Design review: nanobody mutations against a PepSY-like domain protein

The target is the putative beta-lactamase-inhibitor-like PepSY-like domain-containing protein from Flavihumibacter sp. ZG627.
Target sequence: MSDHEKYEKKEQGIPWVVKQAFNKQYPTATARWEKEDGKYEANFNYLNHKMSVSFEENGNLIESEVEIKNAELPSSALKYIDDHFKGATIKESAKITKVNGEINYEAEVKGKDLIFDASGKFLKEIED
Starting nanobody, numbered sequentially along the chain: EVQLVESGGGLVQAGGSLRLSCVASGISFKDIAIAWYRQPPGNERDWVATILPGGTLYADSVKGRFTVSRDNAKNTLYLQMNSLEPEDTATYYCWDFARHIWGQGTLVTVSS

A model of the two together, with the target as the first chain:
């Protein structure tokens, strides 16, 4: 299966209103879609930055995520990772901004996504 | 190219009102997420409000006093600020949620 065919197959089950909402926000971007906990996440590159945005099934925007440098993570998040994943490499880091102003941070470590609040307090772990 | 320009800031007495504008160029405001933020002197930027196609969200500190509206014909977002207090003193920014683009900001000073 070609990358193009796999990409189109992954878009199966994404509501049309969600795809429309994405295309209005990012008219030139092509997204890889995932469904997670009743939400729809578009993963894409925009203006040379890795980004993702999440929508409710009715097309309402929930949050956006932009890749950041590992050093931009809160110091307490870096300490948590050092304490619980000694010697592991942080593969990617991101800042998540929710539509209500809430900030989260995400770090990919050992195939897991670790989520922290704005202060760097650990919230949850998601399998990658 | 997308640009956001804020205006309408100035000096106002406590209890007064002020309306800020955010004019976009290079993109239509219709159906996109835009937020208002403010940066008090010597502090970090604080979220004020986000306007979405489905409605507007407000920070607790401004609920009932601030109202966001948009004029799609003028591609302009407004922040109506009533019952202003000295704690509302800040540079106010609009922010494109999708593109992470900031305006230049407009200063609001609320004197007691």
């Amino acid at each position: 299966m070609s990358d193009h065919e796999k990409y189109e197959k992954k878009e199966q089950g994404i509501p049309w209103v969600v795809k429309q909402a994405f295309n209005k926000q990012y008219p030139t971007a092509t997204a890889r879609w995932e469904k997670e906990d009743g939400k729809y996440e578009a993963n894409f590159n925009y203006l040379n930055h890795k980004m993702s945005v999440s929508f409710e099934e009715n097309g309402n925007l929930i949050e956006s995520e932009v890749e950041i440098k590992n050093a931009e993570l809160p110091s307490s998040a870096l300490k948590y990772i050092d304490d619980h994943f000694k010697g592991a490499t942080i593969k990617e880091s991101a800042k998540i901004t929710k539509v209500n102003g809430e900030i989260n941070y995400e770090a990919e470590v050992k195939g897991k996504d670790l989520i922290f609040d704005a202060s760097g307090k650990f919230l949850k772990e998601i399998e990658d | 190219e997308v640009q956001l320009v804020e205006s309408g800031g100035g000096l106002v007495q406590a209890g007064g009102s002020l309306r800020l504008s955010c004019v976009a160029s290079g993109i239509s405001f219709k159906d996109i997420a835009i937020a208002w933020y403010r940066q008090p002197p010597g502090n970090e930027r604080d979220w004020v409000a986000t306007i979405l196609p489905g409605g507007t969200l407000y920070a607790d500190s401004v609920k009932g006093r601030f109202t966001v509206s948009r004029d799609n014909a003028k591609n302009t977002l407004y922040l109506q600020m009533n019952s202003l207090e000295p704690e509302d003193t800040a540079t106010y920014y609009c922010w494109d949620f999708a593109r992470h683009i900031w305006g230049q900001g407009t200063l609001v000073t609320v004197s007691s």
Every structure and every outcome described here is a model's prediction; none was measured in an experiment.

1. Trial 1 made D31Y/A98L, one mutation in CDR1 and one in CDR3. It was a far poorer predicted binder than the parent sequence (the best design so far, here the starting nanobody), which stayed in place. The binder's D31 had formed a salt bridge with the target's K24; Y31 kept contact with K24 and the backbone hydrogen bond to Q25, but not the charge pairing. L98 held A98's contacts with Q25 and Y26 and added V53 and L61. The lost charge pairing may have contributed, though the two mutations cannot be separated.

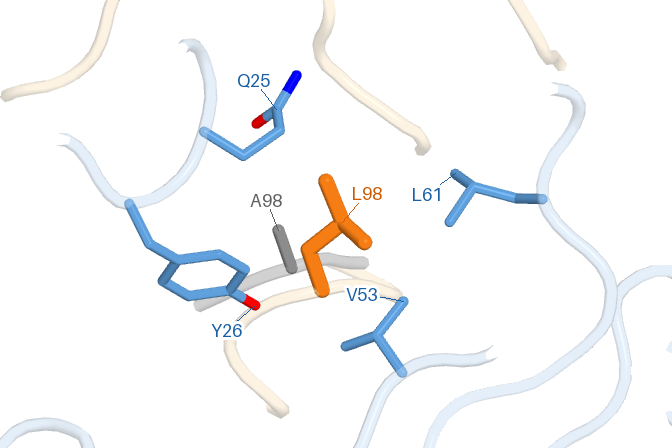
Close-up of A98L, with the old side chain in gray, the new one in orange, and target residues Q25, Y26, V53 and L61 in blue. Dashes in these pictures mark polar contacts in a single prediction; the discussion ignores those that don't recur across predictions.

2. Trial 2 made D31S alone. The model predicted it to be strongly damaging, and the parent sequence was kept. D31 paired its negative charge with the positive charge of the target's K24, and its backbone hydrogen-bonded to Q25. Serine is smaller and uncharged, so it cannot form that salt bridge, a plausible contributor to the loss here. The model placed S31 too uncertainly for any new contacts to be read.

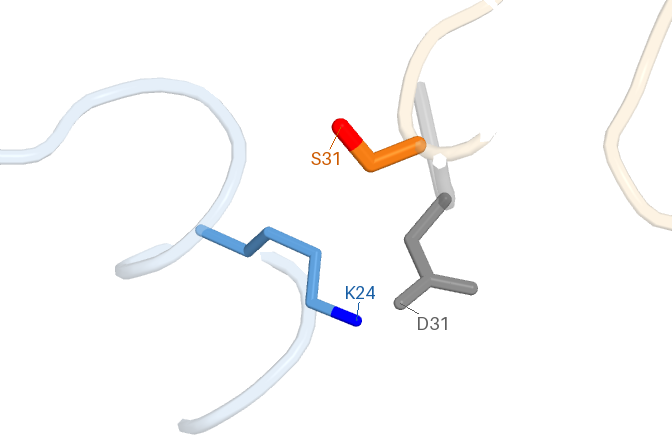
Close-up of D31S beside target residue K24.

3. Trial 3 made I32L, also in CDR1. It was predicted to improve binding, and L32 was carried forward. Both side chains rested against the target's Q25, so the direct contact hardly changed. Elsewhere, the binder's R99 gained a hydrogen bond to the target's Y46. Leucine and isoleucine are equally greasy but differently branched, so a slightly better fit is possible, though the contacts do not prove it.

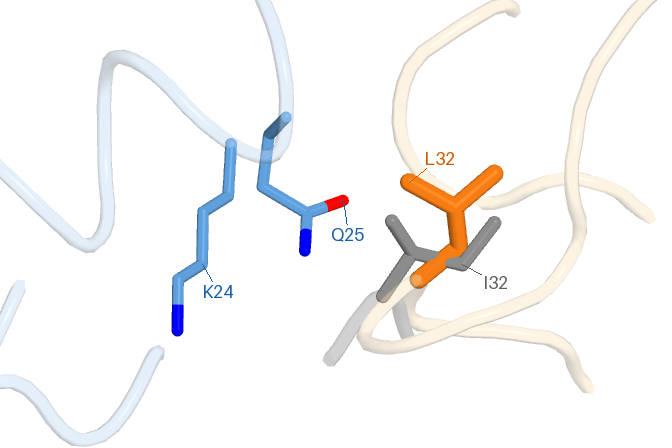
Close-up of I32L with target residues K24 and Q25.

4. Trial 4 made L57T at the end of CDR2. Computed binding went down sharply, and the mutation was dropped. In the parent sequence, L57 lay against the target's V99 and N100. Threonine is smaller and more polar, so it probably offered less nonpolar contact to V99. Its own position could not be predicted reliably.

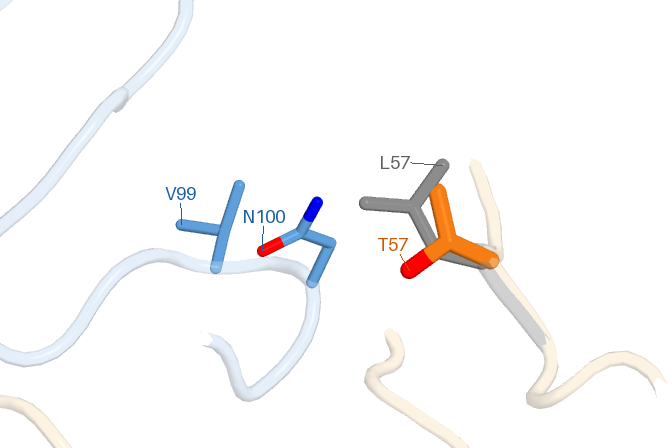
Close-up of L57T, laid onto the earlier design's pose, with target residues V99 and N100.

5. Trial 5 made D31N/A33S, both in CDR1. By the model, this pair was much less likely to bind, and the parent sequence stood. D31 had its salt bridge with the target's K24, while the backbones of both D31 and A33 hydrogen-bonded to Q25. Asparagine is close to aspartate in size but has no charge, so the loss of charge pairing is again a possible factor. A33S may have mattered too; neither new residue was placed with confidence.

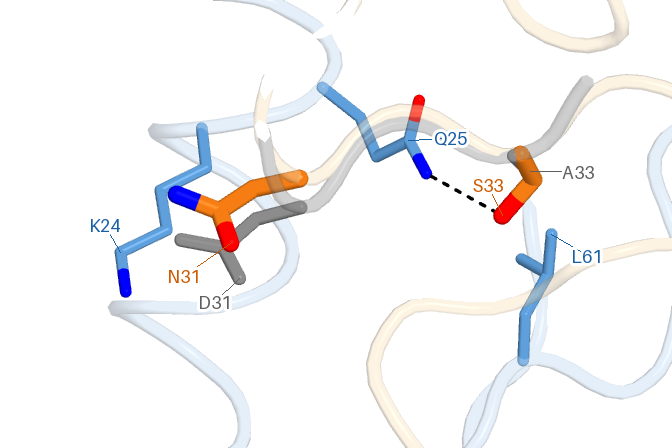
Close-up of D31N and A33S with target residues K24, Q25 and L61.

6. Trial 6 made F97Y in CDR3. This mutation was predicted to be highly damaging and was not kept. F97 had the broadest contact of any binder side chain, touching the target's L61, E63, S64, T97, K98 and V99. Tyrosine keeps the aromatic ring but adds a hydroxyl, and that extra polar group may not have been accommodated. With no dependable placement for Y97, this remains a guess.

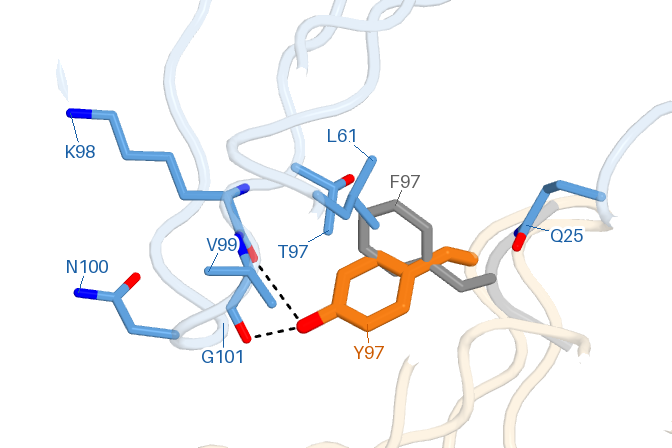
Close-up of F97Y with target residues Q25, L61, T97, K98, V99, N100 and G101.

7. Trial 7 made D31M. It was a far poorer predicted binder than the parent sequence, which remained unchanged. Methionine is longer than aspartate and nonpolar, so it could touch the target's K24 but not pair with its charge, which may be part of the problem. The model settled on no trustworthy position for M31, so the fate of the backbone hydrogen bond to Q25 is unknown.

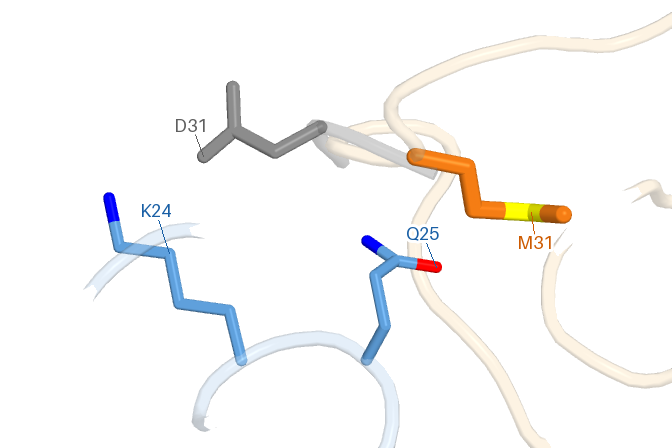
Close-up of D31M with target residues K24 and Q25.

8. Trial 8 made L57E. Predicted binding fell by a large margin, and L57 was retained. The leucine had rested on the target's V99 and N100. Glutamate brings a negative charge to a spot where the neighbor V99 is nonpolar, a likely mismatch. No reliable contacts were predicted for E57.

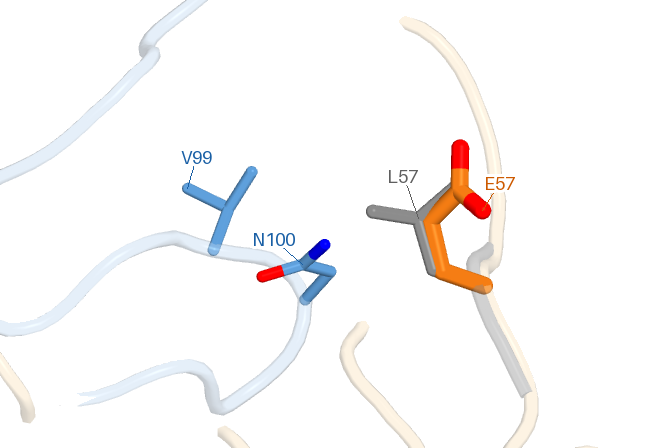
Close-up of L57E, laid onto the earlier design's pose, with target residues V99 and N100.

9. Trial 9 made K30D in CDR1. The model rated it a better binder, and D30 joined the parent sequence. Neither K30 nor D30 had a steady contact with the target, and two contacts elsewhere disappeared: F97 with K98, and the backbone hydrogen bond from A98 to Y26. The contacts therefore do not explain the gain. Swapping a positive charge for a negative one might suit the nearby positive K24, but that is only a possibility.

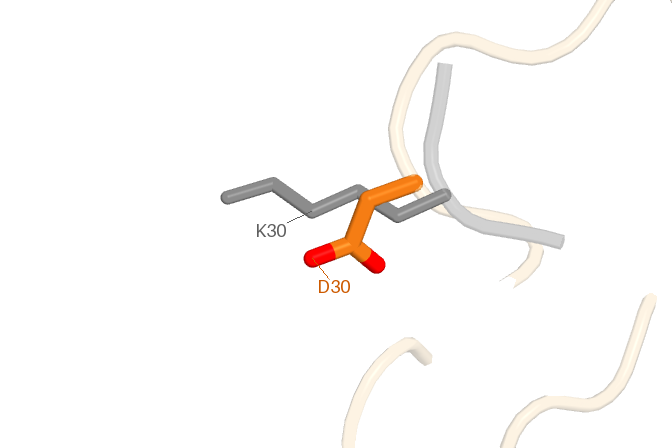
Close-up of K30D, where no target residue is close enough to be drawn.

10. Trial 10 made A33T in CDR1. It was predicted to impair binding, though less severely than the worst mutations so far, and was set aside. A33 had offered a backbone hydrogen bond to the target's Q25. T33 lost that bond and instead rested against L61. The new side-chain contact may not have made up for the lost hydrogen bond in this parent sequence.

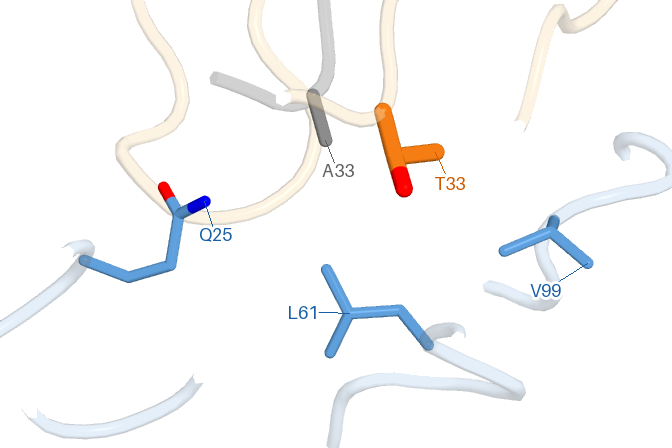
Close-up of A33T with target residues Q25, L61 and V99.

11. Trial 11 made G54V in CDR2. The model found it tolerated, with predicted binding about level with the parent sequence, which was kept. G54 had only grazed the target's N60, whereas V54 formed a backbone hydrogen bond to it. A33 gained contact with L61, T50 with V99, and L52 with N60. Against that, D31 lost its backbone hydrogen bond to Q25, and F97 moved off E63 and S64. These gains and losses may roughly have cancelled.

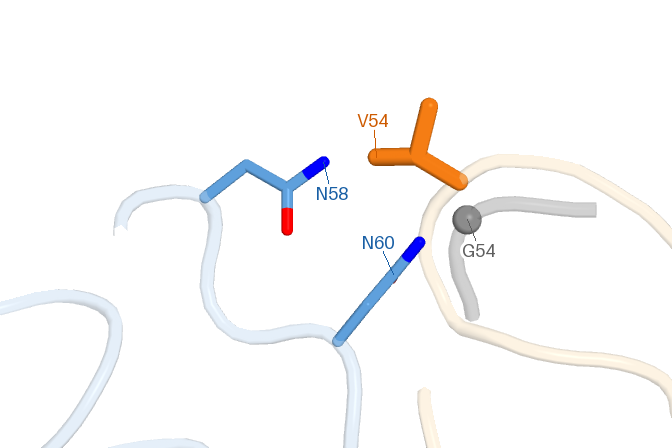
Close-up of G54V with target residues N58 and N60.

12. Trial 12 made D31Y/G54D/F97P/A98T, spanning all three CDRs. The combination was predicted to be severely damaging, and none of it was carried forward. It removed D31's salt bridge with the target's K24 and replaced F97, which had touched L61, E63, S64, T97 and V99. A98 had sat against Q25 and Y26. Proline has no aromatic ring to cover F97's surface, which could account for some of the loss, but the four mutations cannot be told apart and none was confidently placed.

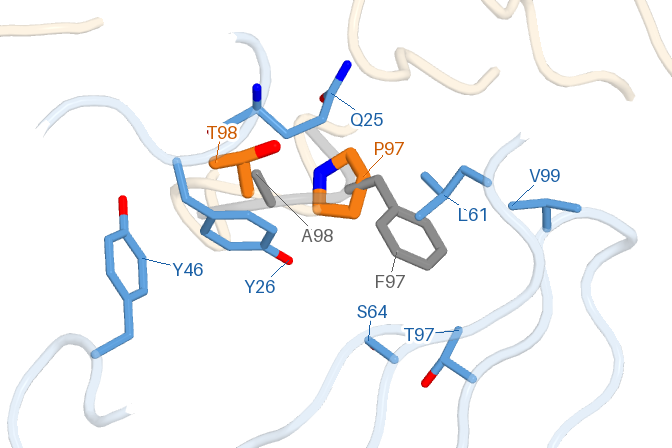
Close-up of F97P and A98T, laid onto the earlier design's pose, with target residues Q25, Y26, Y46, L61, S64, T97 and V99.

13. Trial 13 made P53L in CDR2. Computed binding dropped heavily, and P53 stayed. The proline had no steady contact with the target, so no lost interaction explains the result. Leucine is more flexible than proline and may have disturbed the loop, but the model gave no firm position for L53 to support this.

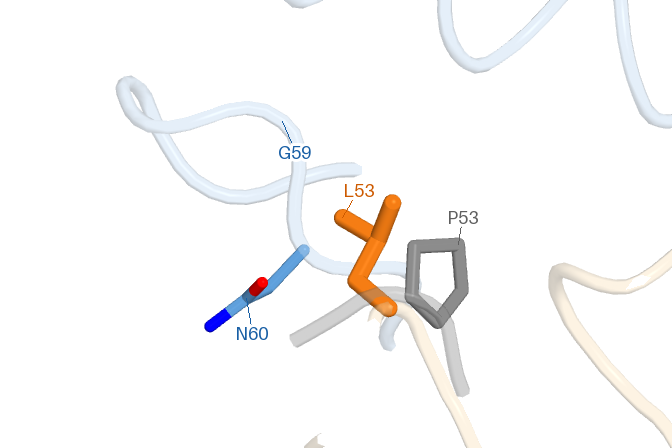
Close-up of P53L, laid onto the earlier design's pose, with target residues G59 and N60.

14. Trial 14 made S28T/D31G/A33T/G54V, three mutations in CDR1 and one in CDR2. Together they were predicted to be advantageous, and all four entered the parent sequence. G31 gave up the salt bridge with the target's K24 but kept the backbone hydrogen bond to Q25. T33 held its own backbone bond to Q25, added another hydrogen bond to that residue, and touched L61. V54 made a backbone hydrogen bond to N60, while W47 and T50 gained contacts with V99, and L52 with N60. The added contacts may have outweighed the lost salt bridge, but no single mutation can be credited; position 28 had no steady contact before or after.

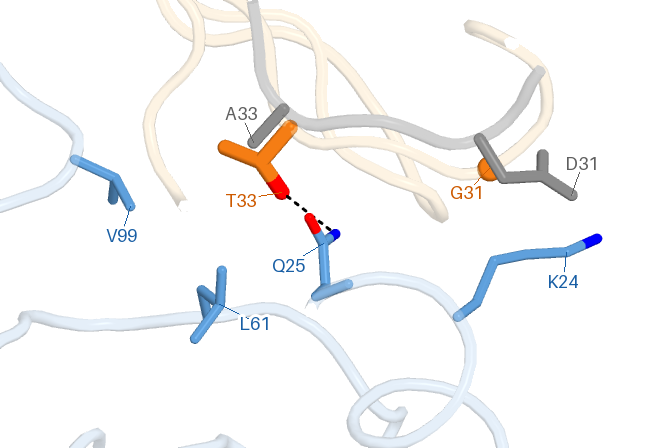
Close-up of D31G and A33T with target residues K24, Q25, L61 and V99.

15. Trial 15 made D30Y/L32F/L57Y/A98P. This set was much less likely to bind, by the model, and the parent sequence was kept. Y30 gained contact with the target's K24, but F32 lost L32's contacts with K24 and Q25. Y57 still touched V99, and P98 still touched Q25 and Y26. Hydrogen bonds from G31 to Q25, W47 to V99 and R99 to Y46 also vanished. Bulkier aromatic residues may have shifted the loops, though which mutation did the harm is unresolved.

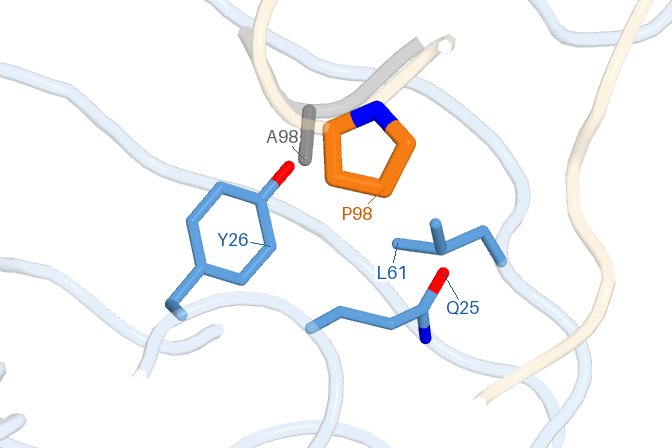
Close-up of A98P with target residues Q25, Y26 and L61.

16. Trial 16 made P53L/H100M, in CDR2 and CDR3. The pair was predicted to improve binding, and both mutations were carried forward. P53 had only brushed the target's G59 and N60; L53 rested on G59 and formed a backbone hydrogen bond to N60. H100 had lightly touched S64 and V66, while M100 sat firmly against H49 and V66. Methionine's nonpolar side chain plausibly suits V66 better than histidine does, but the two mutations were not separated.

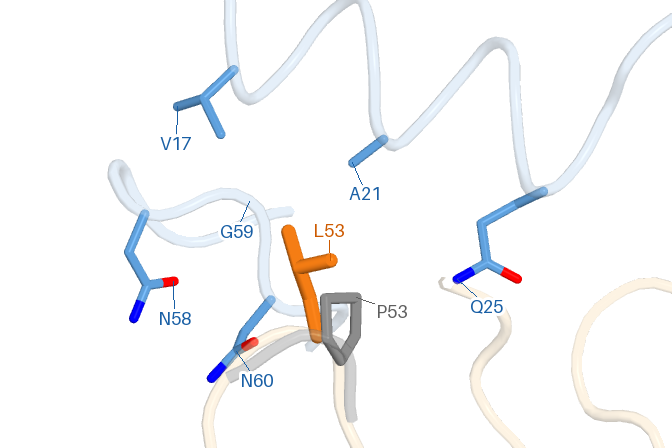
Close-up of P53L with target residues V17, A21, Q25, N58, G59 and N60.

17. Trial 17 made L52A/F97M, in CDR2 and CDR3. It was a far poorer predicted binder, and the parent sequence was unchanged. A52 lost L52's contact with the target's V99 and only grazed N60, as expected from a much smaller side chain. M97 kept L61, E63, S64 and V99, exchanging T97 for K98. G31 also lost its hydrogen bond to Q25, and R99 its contacts with Y46 and L47. The shares of the two mutations remain unknown.

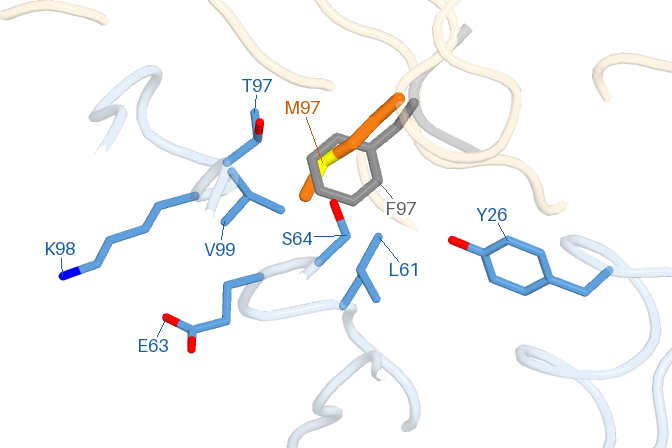
Close-up of F97M with target residues Y26, L61, E63, S64, T97, K98 and V99.

The overall best design was the one from trial 16, predicted to bind far better than the starting nanobody, with a confidently modelled interface.
Final sequence: EVQLVESGGGLVQAGGSLRLSCVASGITFDGLTIAWYRQPPGNERDWVATILLVGTLYADSVKGRFTVSRDNAKNTLYLQMNSLEPEDTATYYCWDFARMIWGQGTLVTVSS

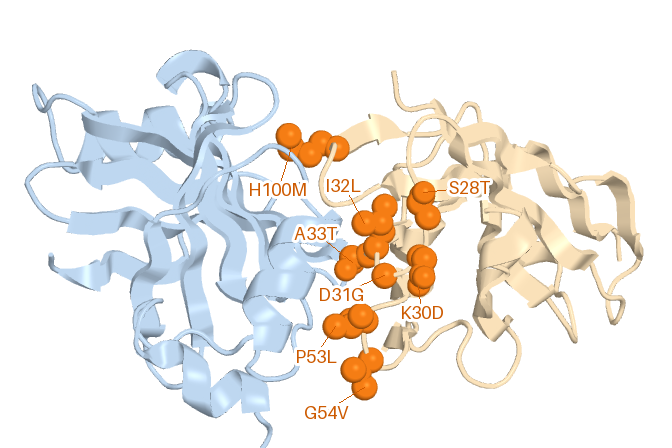
The whole final complex, with the target in pale blue, the binder in pale orange, and the side chains that differ from the start as orange spheres.

The predictions favor a binder that covers the target's V99 and L61 with nonpolar side chains and hydrogen-bonds to Q25 and N60. Position 57 should stay leucine: threonine and glutamate each failed alone, and tyrosine appeared only in a losing set. Position 97 favors phenylalanine; tyrosine failed alone, while proline and methionine failed in combinations. L52 touches V99 and N60, and its one replacement, alanine, came in a losing pair. A98 is best left small, although leucine, threonine and proline there were never tested alone.

In CDR1, leucine at 32 and aspartate at 30 were each favored alone. Position 31 depends on its surroundings: serine and methionine failed where aspartate paired with K24, yet glycine belonged to a winning set. Threonine at 33 was poor alone but present in that same set, where it bonded to Q25.

In CDR2 and CDR3, valine at 54 was neutral alone and acceptable in company. Leucine at 53 failed in an earlier parent sequence but succeeded later beside methionine at 100, so neither should be judged in isolation. W47, T50 and R99 were never mutated, and their contacts with the target's 99–101 stretch, Q25 and Y46 are a sensible part to preserve. Above all, the predictions advise against polar or charged replacements at 57, changes to the phenylalanine at 97, and assuming that a mutation's effect will carry over from one parent sequence to another.